Interviewer: What chemical problem does this site pose for a binder?

Designer: The target is a luciferase-like oxidoreductase from Actinomycetota, and the site is made largely of loops and helices in which aromatic side chains lie among charged ones and exposed backbone. A binder has to cover the greasy surfaces without leaving polar groups stripped of water and unpaired. However plausible they seem, the structures and binding effects described here are computed, not measured.

Interviewer: The target sequence is: MTIKLGYQIPNFSYGTGVEQLFPTVIAQAQEADAAGFDSVFVMDHFYQLPGIGAPEEPMLEAYTALGALATATQKVQLGTLVTGNTYRNPTLLAKAITTLDVVSAGRAILGIGAGWFELEHDSLGYEFGTFTDRFNKLDEALQIILPMLEGEQVTHDGTYYRAKGAFANPRFRDHIPLMIGGSGEKKTIPLAVRHFDHLNVIAGFDDLTAKLDVVKARCEDIGRDPATLETSMLLTVVLDDNASLDDVPEARRVRAAIGSPDAVAEQIKTKVLDKGIDGVIVNMPSYRPGAVAAVAEALRPVLAG

The starting design, a minibinder of 65 residues, is: MQEEMLELIEKLMAPGYDTEATEGDRIFQRLHWLFEKVVEISGSSKGIDENIMEKFFSVYSGFIQ

The predicted pose of the binder on its target:
């Protein structure tokens, strides 16, 4: 897996009514595909997030949307940024991602995390538990998911999950790239180092060097070459000389790049890439035709090196 | 509610604090709930002190995935 420039679809709020909603989602993904983005992501949430929009705003279920995007795109890798482990039984998730890999002809990415959104869980009747519970659930779920993705038949009788001779056929590829999101130093980073191909670092710009130092240390603890764990950061981009942070949703402001194409490229280079992050995933507060391609054009000079 | 938000924010931001422990997550979930409650009562996030808002979203952005 290589993610140098990914695109995340951050909302489904286009002001056009439900009939034009998914055509607009497809247009975004096709624009990213044609512009040379290497990946397209959606969130795995059922409601829009606090500090981005109201919970009543449209939100499509992630794997259904990705399945449709797979048939509408040619080159982009496809995944969630990231799947909440608490929302699907591990064997269902293994089947869903294996199916996405078939439908996309080998372009699926499994992004996964422990879950964090208690109010969403409560609203929809999901158990939330403590973070230790959710982390232990994720750790156990991987004992089922990872072997199933490798073509094994899995029997498991654990604390949280059971599987009896479970398998996931057909498999398009022998390996589906694994991504985890987060920056927790006690649990998330060690898990990323042990099992994952890619860590999407969720931190402020000023914290990136320290987080990468922790990643390097955890790799050394187990004899893993740090270069084998790819890293990325999700950023909100506004290509507008007249924009300010007020044009960025509140929850996105801590990781925003704003201004002319050259100013945005410089911000991403100096605040993220120069600190040792391997790639970037971008979103924008709003979509208009051509906006996604403009970001690719702006960033090409700093991603070519 | 905003005084409690600030207390919880400062605890989560303390150097070396274990945000992945059960207590750290409980504090974050309480903080998140308080934010939602203030927004609900006020009708918008504009009812929250600007410094508290900036600190809240700094902490919040580290927990969301």
């Amino acid at each position: 897996m290589t993610i140098k420039l990914g695109y995340q679809i951050p909302n489904f709020s286009y002001g056009t009514g439900v009939e034009q909603l998914f055509p607009t989602v497809i247009a975004q993904a096709q624009e990213a595909d044609a512009a040379g983005f290497d990946s397209v992501f959606v969130m795995d949430h059922f409601y829009q997030l606090p500090g981005i929009g109201a919970p009543e705003e449209p939100m499509l279920e992630a794997y259904t949307a990705l399945g449709a995007l797979a048939t509408a795109t040619q080159k982009v890798q496809l995944g969630t940024l990231v799947t909440g482990n608490t929302y699907r039984n591990p064997t269902l998730l293994a089947k869903a991602i294996t199916t996405l890999d078939v439908v996309s002809a080998g372009r699926a990415i499994l992004g996964i995390g422990a879950g964090w959104f208690e109010l969403e869980h409560d609203s929809l009747g999901y158990e939330f538990g403590t973070f230790t519970d959710r982390f232990n659930k994720l750790d156990e779920a991987l004992q089922i998911i990872l072997p199933m993705l490798e073509g094994e038949q899995v029997t498991h009788d654990g604390t949280y999950y059971r599987a009896k001779g479970a398998f996931a056929n057909p498999r398009f590829r022998d390996h589906i790239p694994l991504m985890i999101g987060g920056s927790g130093e006690k649990k998330t980073i060690p898990l990323a180092v042990r099992h994952f191909d890619h860590l999407n670092v969720i931190a402020g710009f000023d914290d990136l060097t320290a987080k990468l130092d922790v990643v390097k240390a955890r790799c050394e603890d187990i004899g893993r070459d740090p270069a084998t764990l790819e890293t990325s950061m999700l950023l909100t981009v506004v290509l507008d000389d007249n924009a300010s942070l007020d044009d960025v949703p509140e929850a996105r402001r801590v990781r925003a790049a704003i201004g002319s194409p050259d100013a945005v490229a410089e911000q991403i280079k100096t605040k993220v890439l120069d600190k040792g992050i391997d790639g970037v995933i971008v979103n924008m507060p709003s979509y208009r035709p051509g906006a996604v391609a403009a970001v690719a054009e702006a960033l090409r000079p700093v991603l070519a090196g | 509610m905003q005084e409690e938000m600030l207390e919880l924010i400062e605890k989560l931001m303390a150097p070396g604090y274990d945000t992945e422990a059960t207590e750290g997550d409980r504090i974050f979930q309480r903080l998140h709930w308080l934010f939602e409650k203030v927004v609900e009562i006020s009708g918008s996030s504009k009812g929250i002190d600007e410094n508290i808002m900036e600190k809240f979203f700094s902490v919040y952005s580290g927990f969301i995935q």

Each trial is compared with the parent sequence, meaning the best design up to that point. What happens when the binder takes E36R and Q65D together?

Designer: The pair is expected to reduce affinity. In the parent sequence, E36 on the binder's second helix rests against target L119. Q65, at the binder's C-terminus, lies against target W116 and I202 and hydrogen bonds to the backbone of G115. One mutation reverses a charge, and the other puts a shorter acid in place of a neutral amide. The variant has no reliable modelled position on the target, so its new contacts are unknown, and neither mutation can be blamed alone.

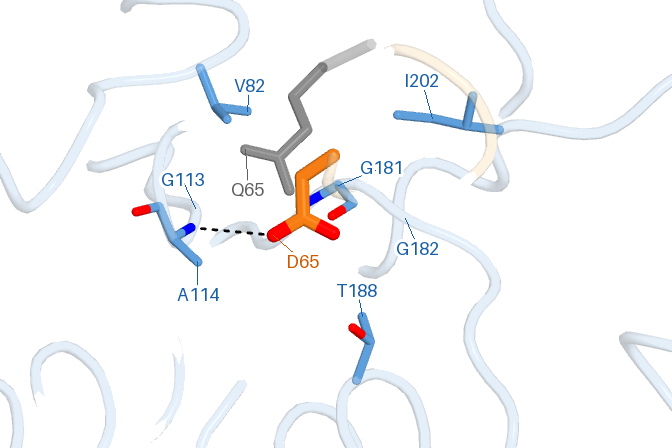
Q65D is shown with target residues including V82, A114 and I202, with the old side chain in gray, the new one in orange and the target's residues in blue. The close-ups each come from a single predicted structure, whose polar contacts are dashed; the text counts only contacts that most of the models share.

Interviewer: What does Y60S do, on the third helix?

Designer: That variant is predicted to bind more weakly. The binder's tyrosine touches target P50, W116 and A251 and hydrogen bonds to the backbone of P50. Serine keeps a hydroxyl but has neither the ring nor the reach, so it probably cannot do either job. This is an inference, because the variant cannot be placed with confidence.

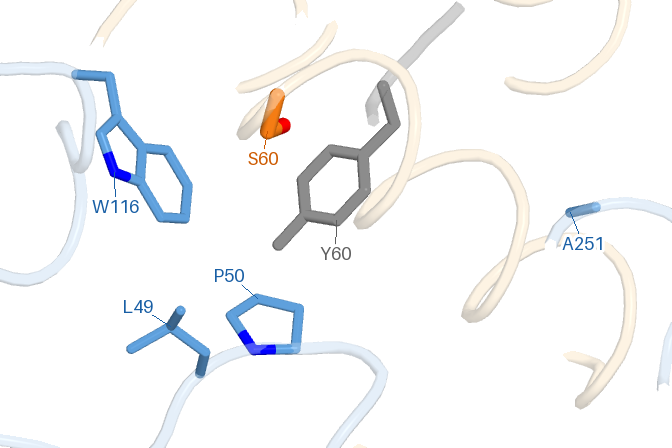
Y60S is shown among target L49, P50, W116 and A251.

Interviewer: And H32L, on the second helix?

Designer: It is expected to enhance affinity, and it joins the parent sequence. Histidine contacts target P50, F117 and L119, whereas leucine settles against F117 alone. The benefit therefore seems to lie in the kind of contact. Histidine has polar nitrogens that are costly to bury without partners, while leucine offers plain hydrocarbon to a nonpolar patch.

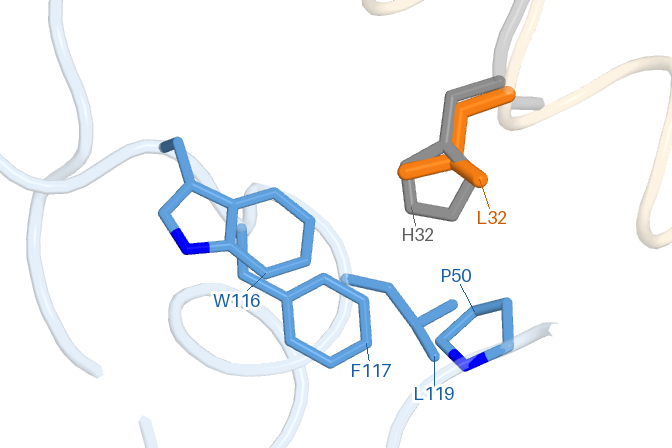
H32L is shown beside target P50, W116, F117 and L119.

Interviewer: How does D18A fare, in the loop before that helix?

Designer: This design is expected to be a much weaker binder, so D18 stays. The aspartate only grazes target K186, and the alanine variant has no trustworthy bound arrangement. Such light contact does not explain so large an effect. Aspartate might help to shape the loop or supply a useful negative charge, but both are guesses.

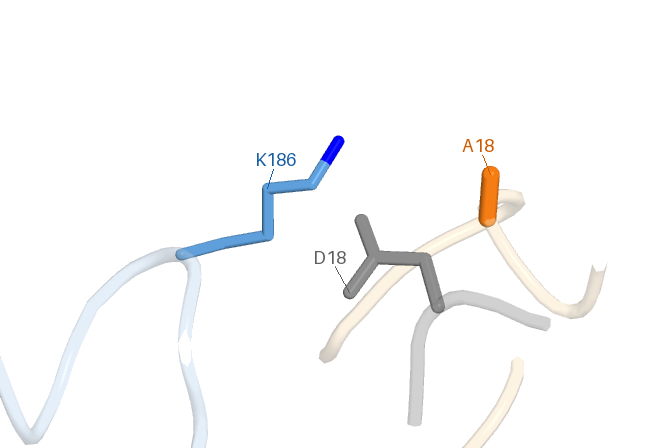
D18A is shown near target K186, with the variant laid onto the earlier design's pose.

Interviewer: What about T22D, near the start of the second helix?

Designer: It is predicted to bind far more tightly and is carried forward. Threonine rests on target T130 and hydrogen bonds to T132. Aspartate keeps those interactions and adds hydrogen bonds to the backbone of target F131 and T132. A carboxylate is a good acceptor for exposed backbone NH groups, especially at the start of a helix, which probably accounts for the gain.

Other contacts shift too. Binder Q29 gains a hydrogen bond to the backbone of target E118, while binder E36 and M53 reach target P50 and E250, respectively. Binder Y60 loses its packing against P50, and S61 its backbone hydrogen bond to target R255.

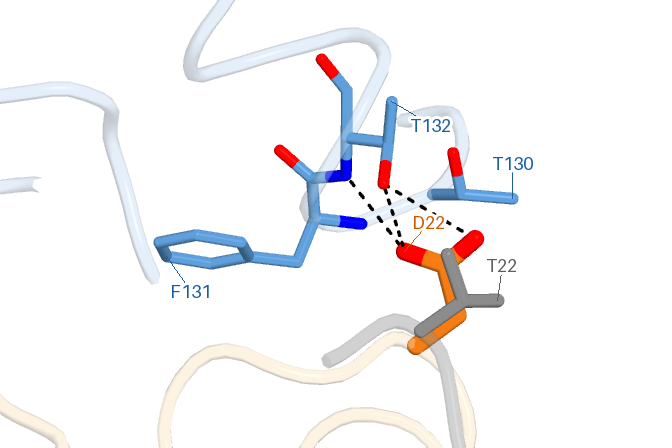
T22D is shown with target T130, F131 and T132.

Interviewer: What follows from E20L, back in the loop?

Designer: The mutation is expected to reduce affinity and is not kept. The binder's glutamate lies against target F131, G184 and K187, with hydrogen bonds to the backbone of K186, K187 and T188 and to the T188 side chain. Leucine retains only the contact with F131, and binder D22 also slips off target T130. Leucine apparently offers too little to make up for the lost polar network.

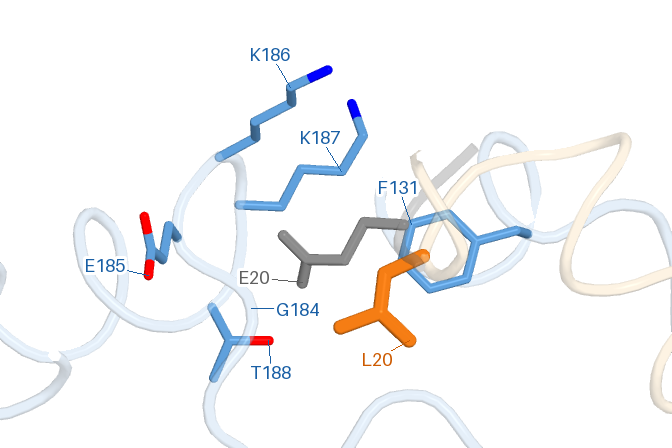
E20L is shown with target F131 and the stretch from G184 to T188.

Interviewer: How does M53R, on the third helix, compare with the parent sequence?

Designer: It is expected to be a stronger binder and becomes the new parent sequence. Methionine simply leans on target E250. Arginine preserves that contact with its long side chain and adds a salt bridge, a likely advantage beside an acid. Binder Y60 also regains its packing against target P50, and S61 its hydrogen bond to target R255, although binder F57 leaves P50 and the terminal Q65 changes partners.

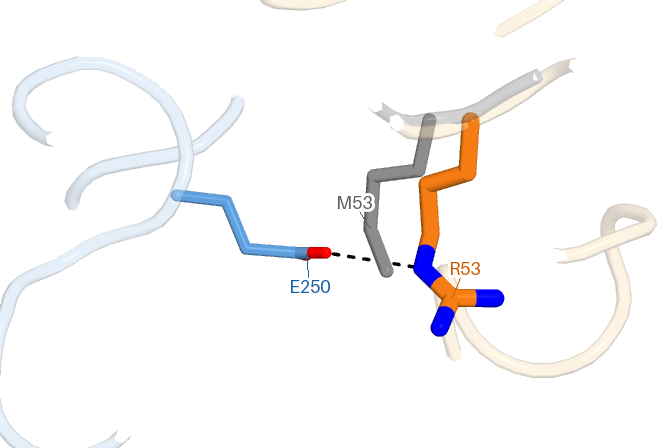
M53R is shown next to target E250.

Interviewer: What is the outcome of E20Y?

Designer: Predicted affinity is about the same, and the parent sequence keeps glutamate. Tyrosine gives up the hydrogen bonds to the target's K186 to T188 stretch but lies against both F131 and G184. As with leucine, binder D22 loses touch with target T130. Those hydrogen bonds thus appear replaceable. Perhaps a broad ring covers enough surface to compensate where leucine cannot, though the two mutations are made in different parent sequences.

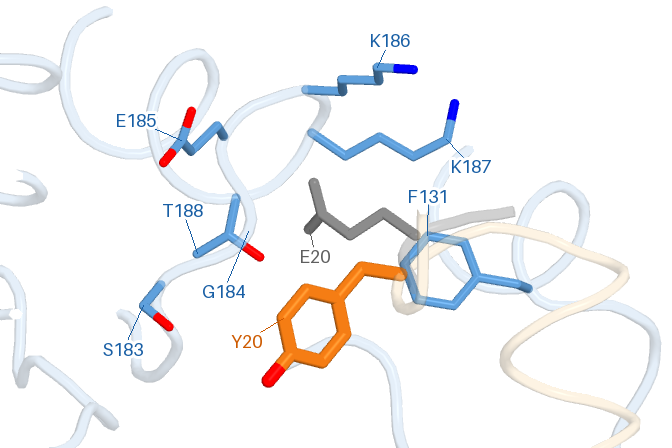
E20Y is shown with target F131 and the stretch from S183 to T188.

Interviewer: And W33V, on the second helix?

Designer: No real change in affinity is expected, so W33 remains. Tryptophan just brushes target L119, and valine makes fuller contact with it. Binder L32 also reaches L119, while E36 loses it. Contact around that leucine seems to be redistributed with no net benefit.

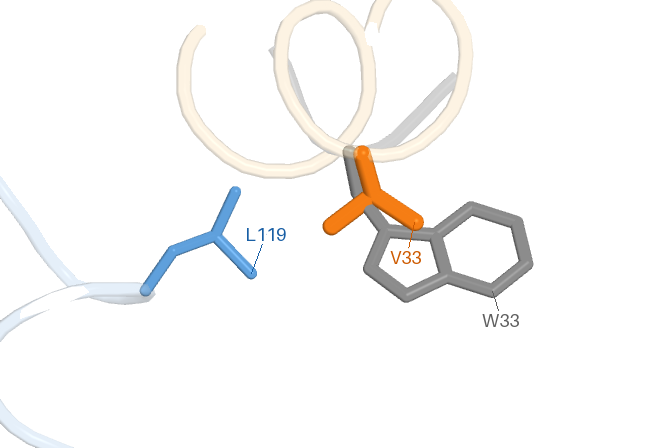
W33V is shown beside target L119.

Interviewer: The next trial combines D25T and Q29H on the same helix. What happens?

Designer: The variant is predicted to bind much more weakly, and both mutations are dropped. Binder D25 rests on target F131 and forms a salt bridge with R134, which threonine loses while keeping the packing. Binder Q29 lies against target E118 and F128 and hydrogen bonds to the backbone of W116 and E118. Histidine likewise keeps the packing without the bonds. Binder F35 also comes away from target P50. The lost polar interactions are the likely cause, but this trial cannot divide the cost between the two positions.

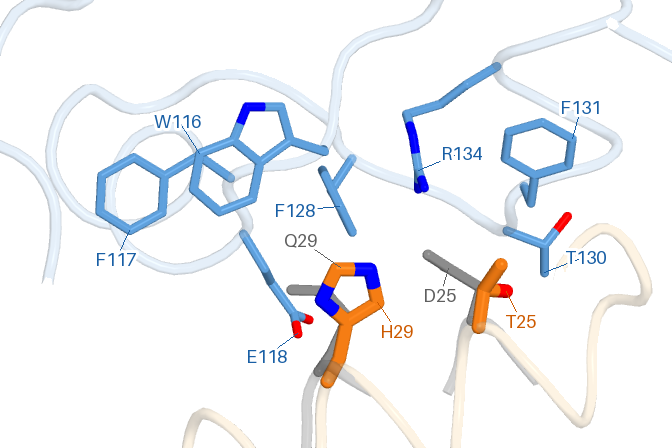
D25T and Q29H are shown with target residues including W116, E118, F128, F131 and R134.

Interviewer: What does F63I do, at the end of the third helix?

Designer: It is expected to leave affinity essentially unchanged and is not adopted. Phenylalanine makes only glancing contact with target W116, whereas isoleucine sits against it. Elsewhere, binder D18 loses the packing and salt bridge it has with target K186 in this parent sequence, and E20 loses its hydrogen bond to that lysine's backbone. These changes may offset each other, or each may matter little.

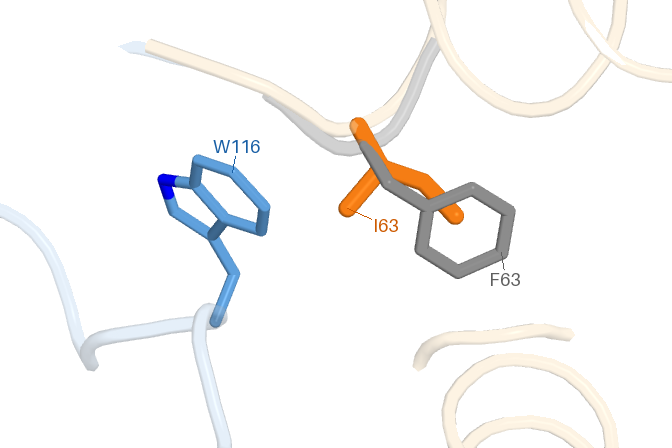
F63I is shown next to target W116.

Interviewer: How about W33F?

Designer: That design is predicted to bind about as tightly as the parent sequence, which stays as it is. Phenylalanine skims target L119 just as tryptophan does. With so little of either ring engaged, its size seems unimportant.

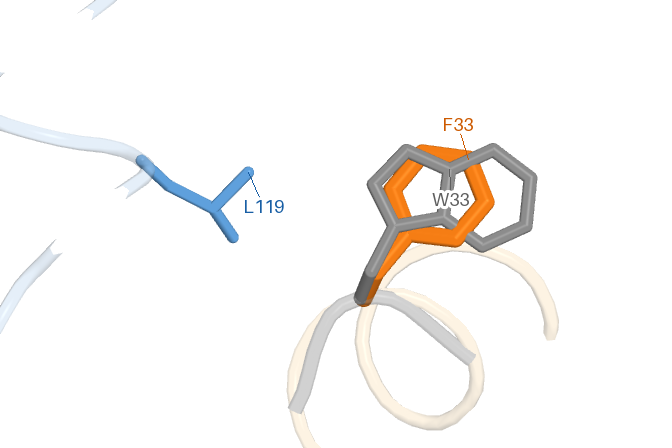
W33F is shown near target L119.

Interviewer: What comes of pairing A21T in the loop with E36V on the second helix?

Designer: Together they are expected to enhance affinity, and both enter the parent sequence. Binder position 21 hardly reaches target F131 as either alanine or threonine. At position 36, valine covers target P50 and L119, as glutamate does. A small hydrophobic side chain plausibly suits those nonpolar partners better than a charged one, but neither mutation appears alone, so the credit belongs to the pair. The contacts from binder D18 and E20 to target K186 disappear here too, which suggests that the D18 salt bridge is dispensable.

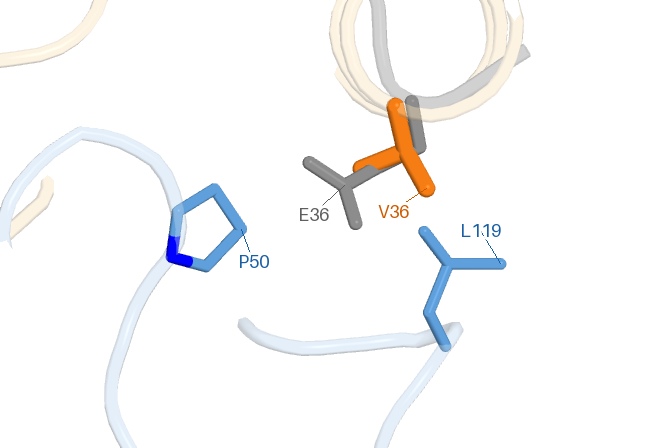
E36V is shown with target P50 and L119.

Interviewer: And D49E, in the loop before the third helix?

Designer: Affinity is predicted to hold roughly steady, and D49 is retained. Neither acid has a lasting contact with the target, so lengthening the side chain while keeping its charge probably changes little at the interface.

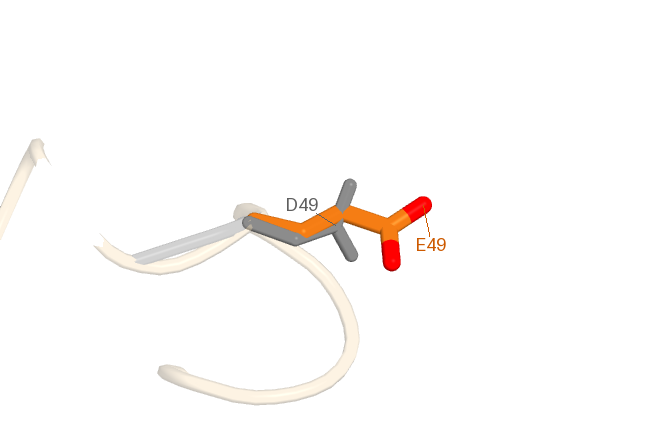
D49E is shown with no target residue close enough to be drawn.

Interviewer: What is the effect of W33R?

Designer: It is expected to be neither a stronger nor a weaker binder, so tryptophan stays. Where tryptophan only grazes target L119, arginine lies against it and forms salt bridges with target E118 and D122. Meanwhile, binder E20 loses a hydrogen bond to the backbone of target K187. Exposed salt bridges often repay little more than the cost of displacing water, which may apply here. Taken with valine and phenylalanine, the result points to a tolerant position.

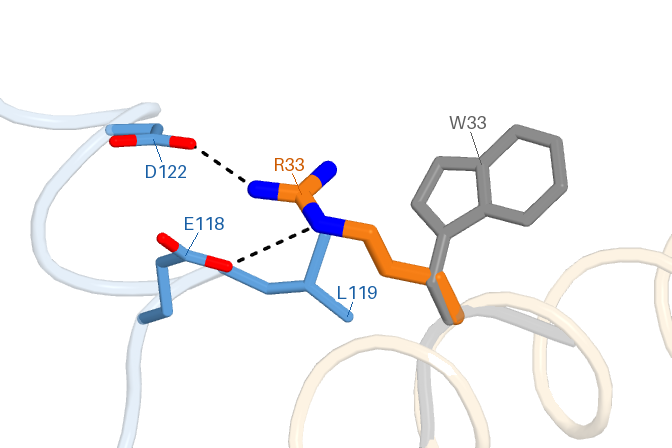
W33R is shown with target E118, L119 and D122.

Interviewer: Which design comes out best overall?

Designer: The one carrying A21T, T22D, H32L, E36V and M53R. It is predicted to bind far more tightly than the starting design, and its interface is modelled with confidence.

Its sequence is: MQEEMLELIEKLMAPGYDTETDEGDRIFQRLLWLFVKVVEISGSSKGIDENIREKFFSVYSGFIQ

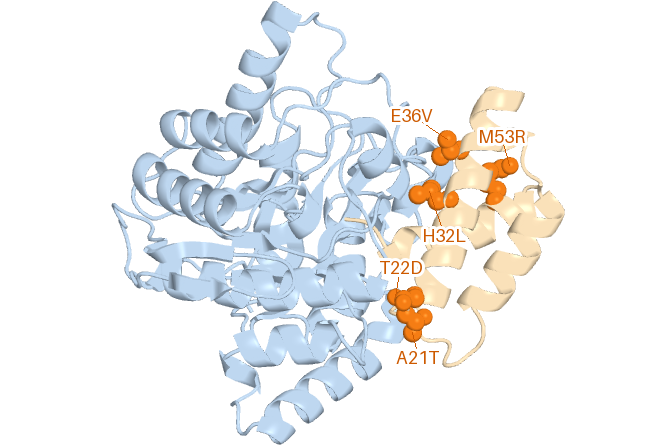
The whole final complex is shown with the target in pale blue, the binder in pale orange and the side chains that differ from the start as orange spheres.

Interviewer: So what does this target want from a binder?

Designer: The predictions favor a second helix that is polar at one end and hydrophobic toward the other. Aspartate at binder position 22 gives the clearest gain, meeting the backbone of target F131 and T132. Binder D25 and Q29 are best kept together, an acid for target R134 and an amide for the backbone of W116 and E118. Further along, leucine is favored at 32 against target P50 and F117, and valine at 36 against P50 and L119, at least when accompanied by T21.

On the third helix, the predictions favor arginine at 53 opposite target E250, and tyrosine at 60, where it both packs and hydrogen bonds. Binder F28 and I64 also cover target W116, and F57 meets G51, E250 and A251, though no trial tests them. In the loop, position 20 takes glutamate or tyrosine, and D18 is worth keeping for reasons the contacts leave unclear.

The changes to avoid are alanine at 18, leucine at 20, serine at 60, and the pairs D25T with Q29H and E36R with Q65D. Positions 33, 49 and 63 accept the substitutions tried, but even where these add contacts, they bring no predicted gain in affinity.